A loop arginine, long, flexible and positively charged, stood out in a binding site built largely from β-strands. It belonged to the target, an ABC transporter from Eubacteriales (possibly just one domain of it), against which a 93-residue minibinder was modified. All structures and binding effects described here were predicted by computation, and none is an experimental finding.

Target sequence: MLGKPRFKREDLVTFNFNIEGEIQKIDGVIYIVDAYGTFEQNEEPSYDIEAVYRGEVTLFKHVRESEVSERGM

Starting binder: HLNEFKLRKGPIYGQDGKKGKKSLREASFDFIFFVDNDKDYEDDKKLQKLIKKYRKKLKKAPDDDDEKVSAVMLDFAKEYPELADYIYEIINQ

Backbone model:
Amino acid sequence: MLGKPRFKREDLVTFNFNIEGEIQKIDGVIYIVDAYGTFEQNEEPSYDIEAVYRGEVTLFKHVRESEVSERGM
Amino acid sequence: HLNEFKLRKGPIYGQDGKKGKKSLREASFDFIFFVDNDKDYEDDKKLQKLIKKYRKKLKKAPDDDDEKVSAVMLDFAKEYPELADYIYEIINQ
């Protein structure tokens, strides 16, 4: 475990994500917590985040904890 | 609640910035993480041991070896039948 994850399933968050080469800032909801760094990296927790993007419910995979902040803070 | 776990039909974006599809291995990991994250099962010591066991076994399966991934997940279903229908749905997608 890479430290205690800051977020849990159903938390409302804002996150950064590279979409087709451009960094987007997106509001979403935590769907899955990977406290182990199973994919892409093993330095920090990662999250799968569900958000409405361009009018579609979309899943954003393996977002690093450092790219996630609380929504409404 | 596991009934909130659904196979994805909408867009999925990975860290390469492109729309993609999950491999069976990744979908199986998503299920294991979803169960691990579910408060309904946090006190089920048998299940918590099985989650650790099968997460490790999935890590050893090659990403492109759907037969091995399915075999691993079917073994999980045999050891914890309450999850079997969810597991069958994942491996038969």

In the starting model, a binder strand paired with the target backbone at Leu59 and Lys61, while the binder's first helix lay across target Ile32 to Phe39 and reached the arginine, Arg9. Each trial altered the binder and was compared with the best design so far, initially this one.

The first trial, F34R, replaced a helix phenylalanine that packed against target Arg9 and Tyr31 and hydrogen-bonded to Arg9 through its backbone. Predicted affinity was far lower. The new arginine touched target Ile32 but sat near Arg9, which lost its salt bridge to binder Asp38. Charge repulsion and the missing ring probably both contributed.

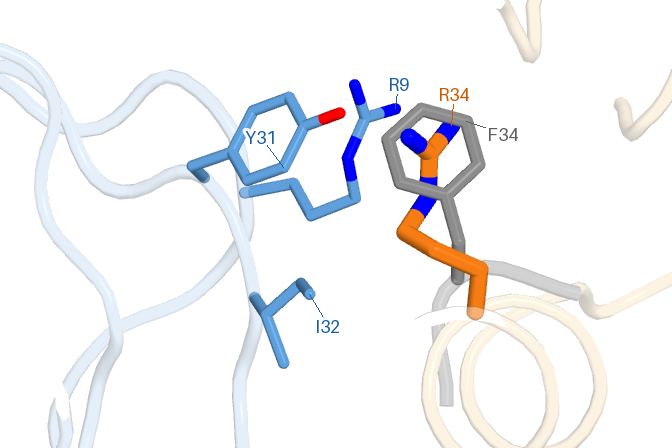
F34R beside target Arg9, Tyr31 and Ile32, with the old side chain gray, the new one orange and target residues blue. Only one of the repeated predictions is pictured each time, with dashes for its possible hydrogen bonds; the discussion ignores those that don't recur across predictions.

P62A changed a loop proline with no steady target contact. Computed binding stayed about level. Alanine made no contact either, and proline was retained.

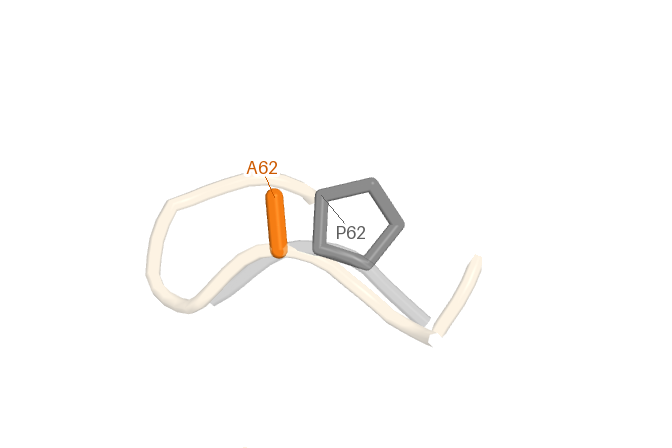
P62A, with no target residue near enough to draw.

Binder Pro11 packed on target Glu56 and shared a backbone hydrogen bond with target Leu59. With P11H, predicted affinity was lower. Histidine kept both contacts and even added a hydrogen bond to Glu56, so proline's advantage may have lain in stiffening the approach to the strand.

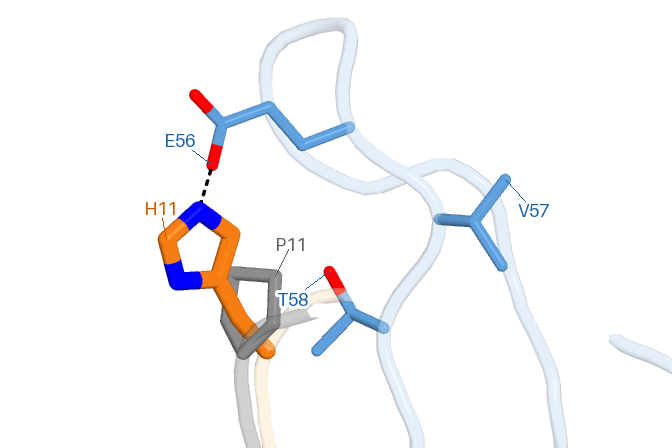
P11H near target Glu56, Val57 and Thr58.

The next trial combined K22Q, at a loop lysine grazing target Leu59, with N37G, at a helix asparagine that packed on target Val33 and hydrogen-bonded to its backbone. Predicted affinity was essentially unchanged, and neither was adopted. Gln22 brushed target Lys61, while Gly37 gave up the Val33 contacts. Opposing effects could have cancelled.

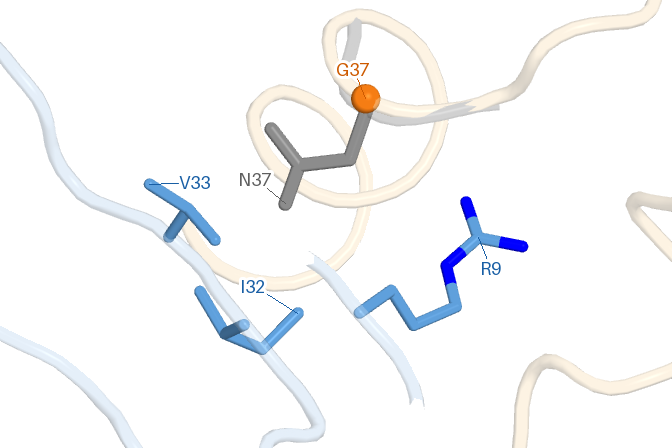
N37G near target Arg9, Ile32 and Val33.

F5R replaced a loop phenylalanine in faint contact with target Tyr31. Computed binding went down. Arginine formed a salt bridge with target Glu10 but also approached Arg9, whose bridge to binder Asp38 again vanished. The new ion pair apparently did not pay for that disturbance.

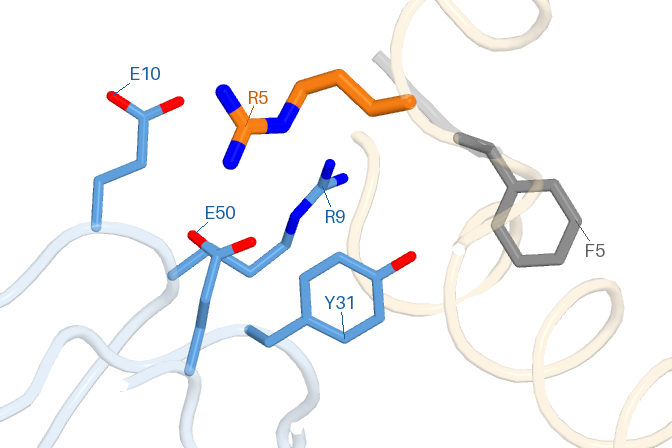
F5R with target Arg9, Glu10, Tyr31 and Glu50.

At the binder's amino terminus, H1I exchanged a histidine that only skimmed target Arg9. The variant had lower predicted affinity. Isoleucine skimmed the same residue, leaving the decline unexplained.

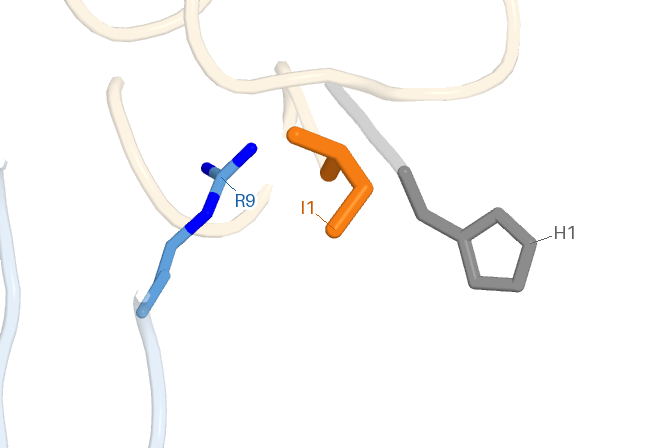
H1I beside target Arg9.

P11Y and I12D together altered the proline against target Glu56 and Leu59 and the strand isoleucine against target Lys61. Computed binding dropped. Tyr11 lacked the backbone bond to Leu59, Asp12 shifted onto Leu59, and hydrogen bonds from binder Gln15 and Gly17 disappeared. Strand pairing seemed to have loosened, though neither substitution could be blamed alone.

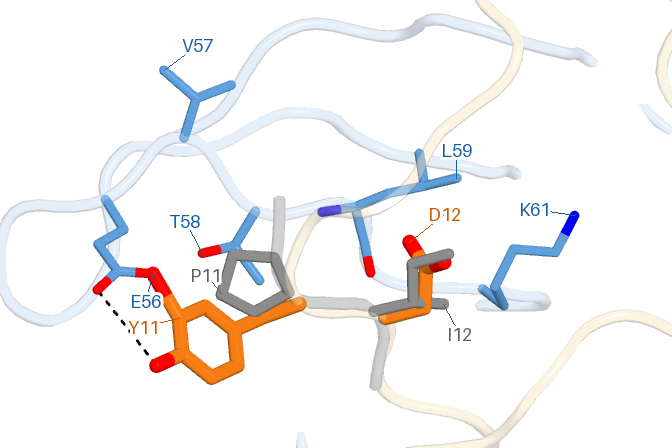
P11Y and I12D along target Glu56 to Leu59 and Lys61.

Another pair, N37D and D38Q, replaced the asparagine bonded to target Val33 and the aspartate bridged to target Arg9. Predicted affinity was much lower. Both new residues made only glancing contact, and binder Phe34 lost its hold on target Tyr31 and its hydrogen bond to Arg9. Moving the negative charge one position evidently failed to preserve this polar network.

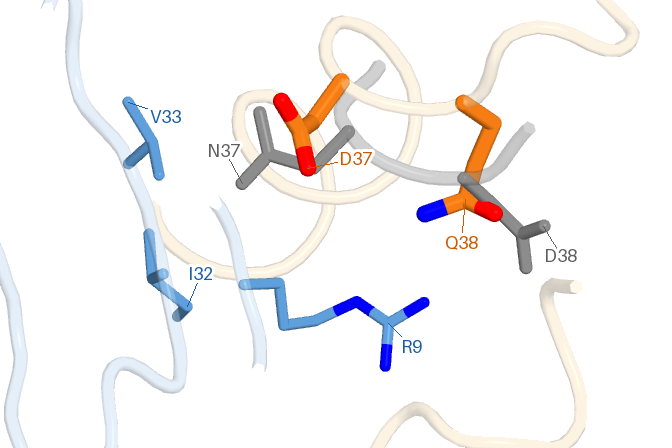
N37D and D38Q with target Arg9, Ile32 and Val33.

D38Y changed only the aspartate paired with target Arg9. Computed binding fell. Tyrosine found no steady contact, and the Phe34 backbone bond was lost. Binder Glu4 bridged to Arg9 instead, but was seemingly an inadequate replacement.

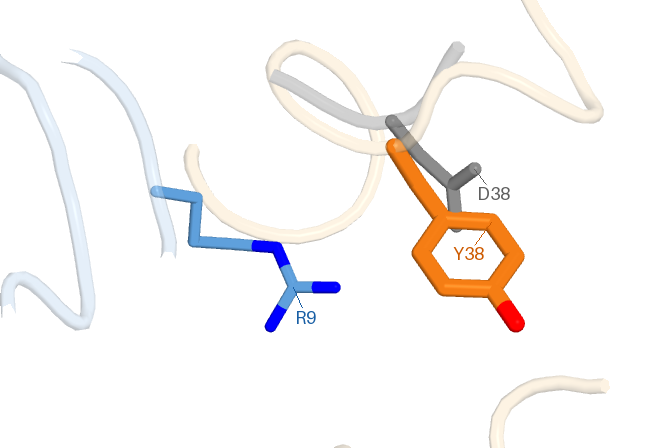
D38Y beside target Arg9.

E4G and I12V were tried together, at a glutamate close to the like-charged target Glu10 and the isoleucine on target Lys61. Predicted affinity was higher, and both entered the best design so far. Glycine removed the like-charge pairing, while valine, also β-branched and suited to strands, kept the Lys61 packing. Relief of repulsion was plausible, but the two effects were not separated.

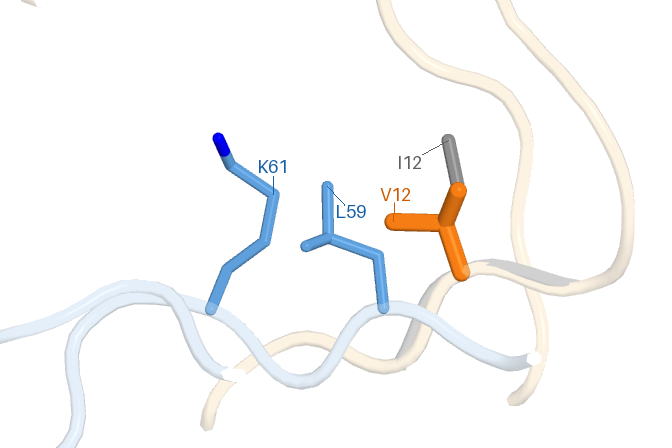
I12V against target Leu59 and Lys61.

Binder Asp30 packed on target Ile32 and bridged to Lys61 despite the nearby target Asp48, while binder Asp38 paired with Arg9. Combining D30E with D38P sent computed binding sharply down. Glu30 kept only the unfavorable proximity to Asp48, Pro38 made no steady contact, and binder Asn37 left Val33. Losing two salt bridges at once was the likely cause.

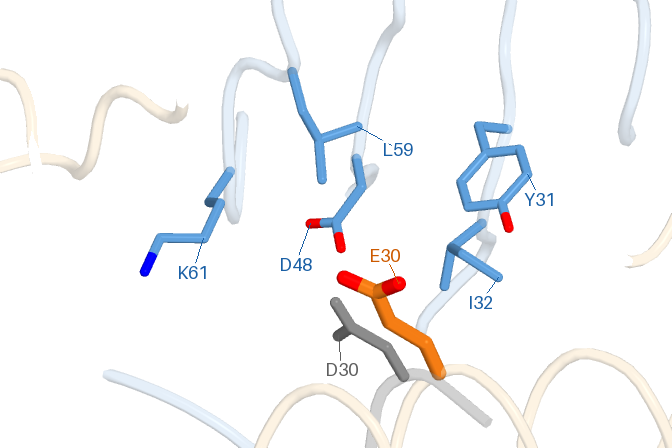
D30E among target Tyr31, Ile32, Asp48, Leu59 and Lys61.

F34Y added a hydroxyl to the ring lying against target Arg9 and Tyr31. Computed binding went up, and the substitution was carried forward. Tyrosine made the same contacts, so the gain had no evident explanation, although a more polar ring might suit an arginine neighbor.

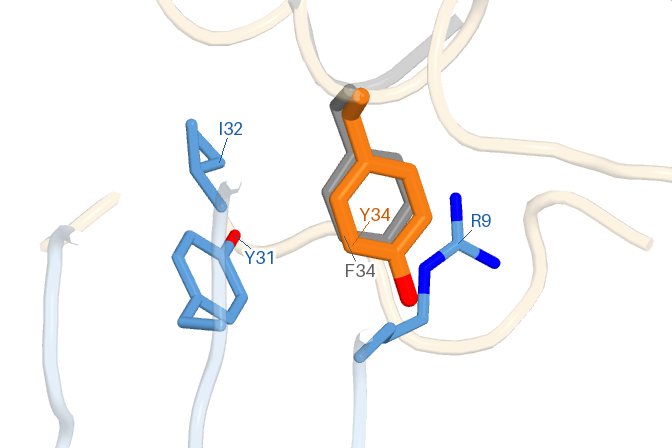
F34Y with target Arg9, Tyr31 and Ile32.

Binder Phe33 spanned target Ile32, Asp34, Tyr36, Thr38 and Phe39. Under F33N, predicted affinity was far lower. Asparagine barely reached this surface, and binder Asp36 lost a hydrogen bond to target Tyr36. A small polar group presumably could not bury what the ring had covered.

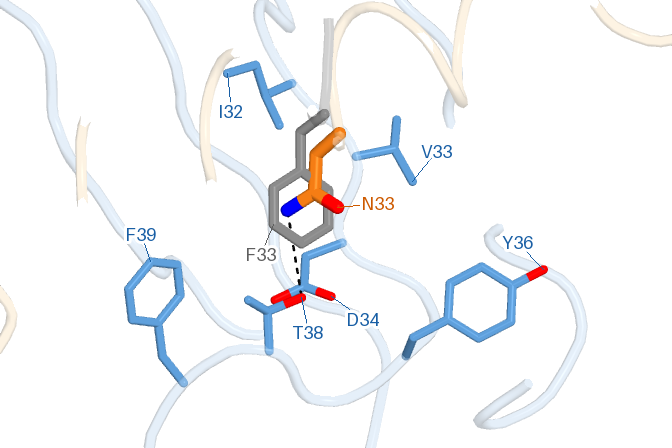
F33N facing target Ile32 to Asp34, Tyr36, Thr38 and Phe39.

The same F33N substitution was then paired with K6H, at a lysine that bridged to target Glu50 and bonded through its backbone to Tyr31. Computed binding again fell steeply. His6 kept the backbone bond but not the salt bridge, and Asn33 remained loosely engaged. Since F33N alone was so costly, histidine's share was unclear.

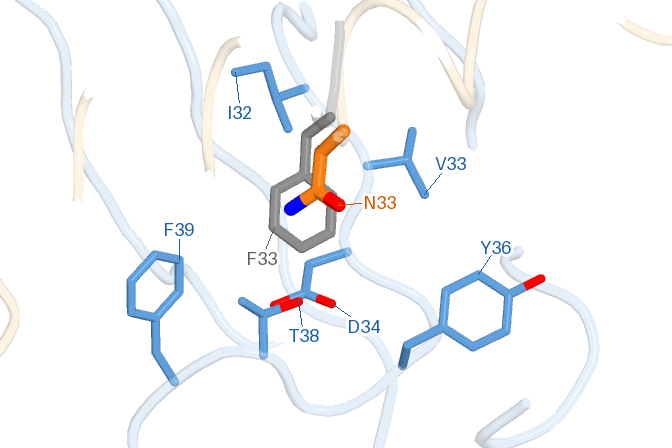
F33N, from the double substitution, near target Ile32, Asp34, Thr38 and Phe39.

One helical turn from Phe33, F29L replaced a ring packed on target Phe39. The result was a much lower predicted affinity. Leucine scarcely reached Phe39, and the bond between binder Asp36 and target Tyr36 was lost. Hydrophobicity alone appeared insufficient without the ring's reach and flat face.

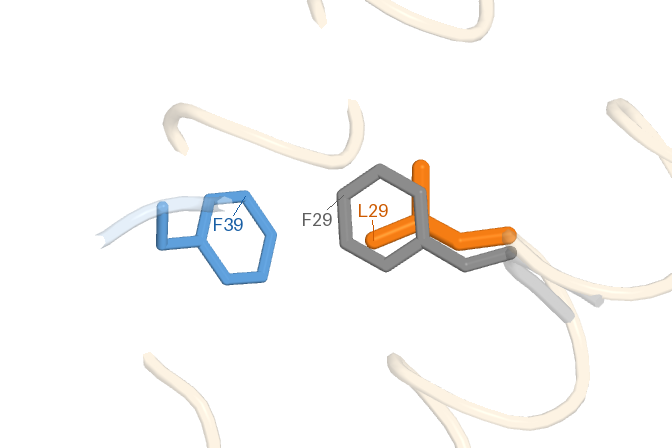
F29L beside target Phe39.

D36W replaced the binder aspartate hydrogen-bonded to target Tyr36. Computed binding went down by a wide margin. Tryptophan made no steady contact, binder Arg55 left Tyr36, and binder Phe33 left Phe39. Its bulk may have disturbed the fit against this target loop.

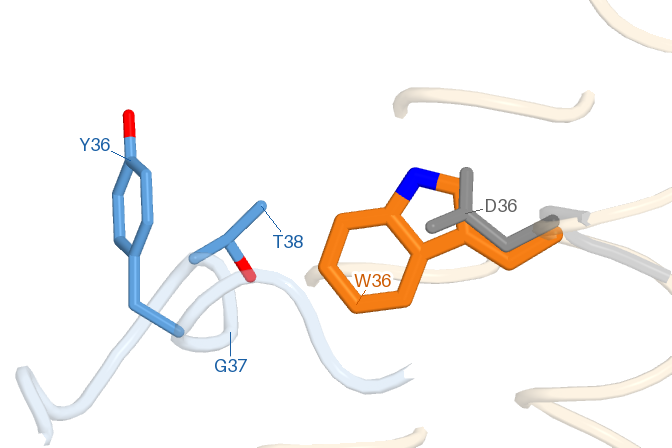
D36W near target Tyr36, Gly37 and Thr38.

F5Y put a hydroxyl on the phenylalanine grazing target Tyr31. Predicted affinity came out lower. Tyrosine touched Tyr31 just as lightly, and although binder Asp36 lost its hydrogen bond, no local contact accounted for the result.

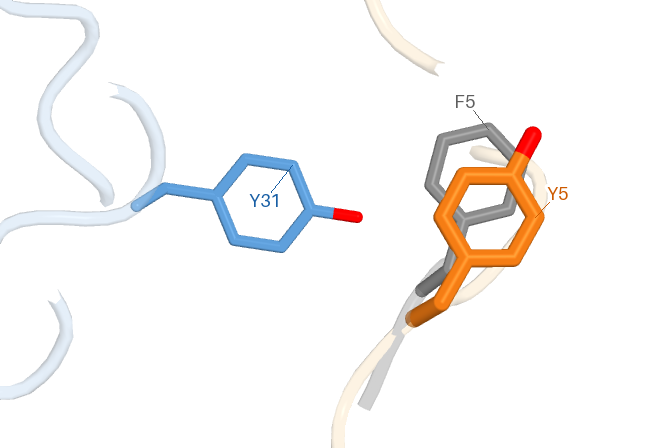
F5Y beside target Tyr31.

K22Q, at the lysine brushing target Leu59, was next tried alone. Computed binding rose, and the variant became the best design so far. Glutamine made no steady contact, but binder Lys19 gained a salt bridge to target Glu56, suggesting an indirect benefit. N37G might have masked this earlier, although the background had since changed.

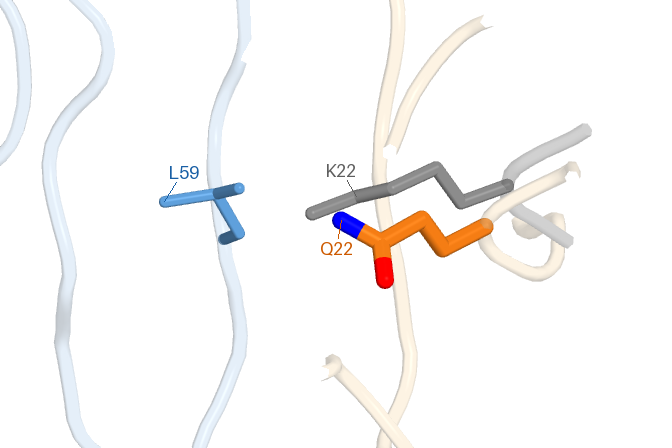
K22Q near target Leu59.

Y34M replaced the tyrosine that packed on target Arg9 and Tyr31 and bonded to Arg9 through its backbone. Predicted affinity was far lower. Methionine still touched both and added Ile32, but the backbone bond disappeared, as did those from binder His1 to Arg9 and Lys6 to Tyr31. Taken with F34R, this suggested that an aromatic ring helped to organize the region.

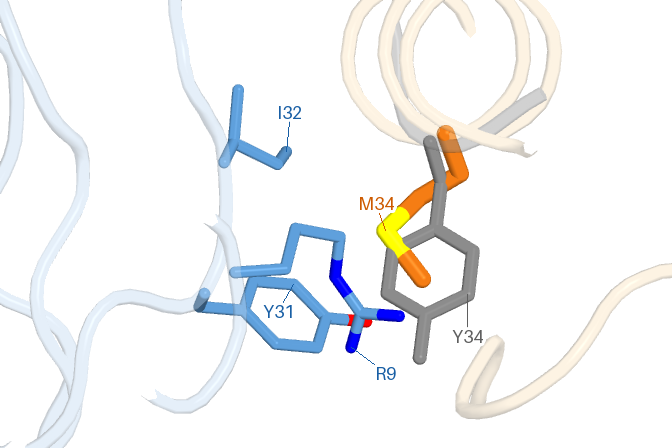
Y34M with target Arg9, Tyr31 and Ile32.

The best design overall carried E4G, I12V, K22Q and F34Y. Its interface was confidently modelled, and its predicted affinity was far higher than that of the start.

Final binder: HLNGFKLRKGPVYGQDGKKGKQSLREASFDFIFYVDNDKDYEDDKKLQKLIKKYRKKLKKAPDDDDEKVSAVMLDFAKEYPELADYIYEIINQ

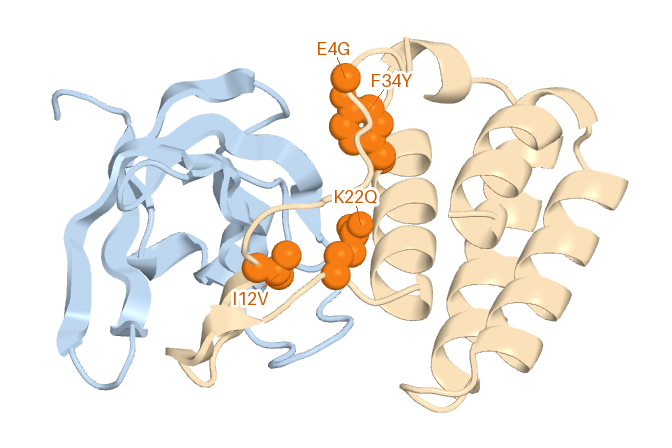
The final complex, with the target pale blue, the binder pale orange and side chains differing from the start as orange spheres.

The predictions favored three aromatic side chains on the binder's first helix: Phe29 against target Phe39, Phe33 across the patch from target Ile32 to Phe39, and tyrosine, ahead of phenylalanine, at position 34 against target Arg9 and Tyr31. Around them, they favored short polar residues, with Asp36 bonded to target Tyr36 and Asp38 bridged to Arg9. Binder Asp30 on target Lys61 and Asn37 on Val33 were retained, though never tested alone.

Along the paired strand, the preferred arrangement had proline at binder position 11, a β-branched residue at 12, and the untested Tyr13 packed on target Phe17, Ile19, Tyr53, Thr58 and Phe60. Neutral glutamine was favored at binder position 22, and possibly the absence of an acid near target Glu10. The models argued against added positive charge near Arg9, non-aromatic replacements for the three rings, bulky residues at binder positions 36 and 38, and changes that broke the backbone pairing.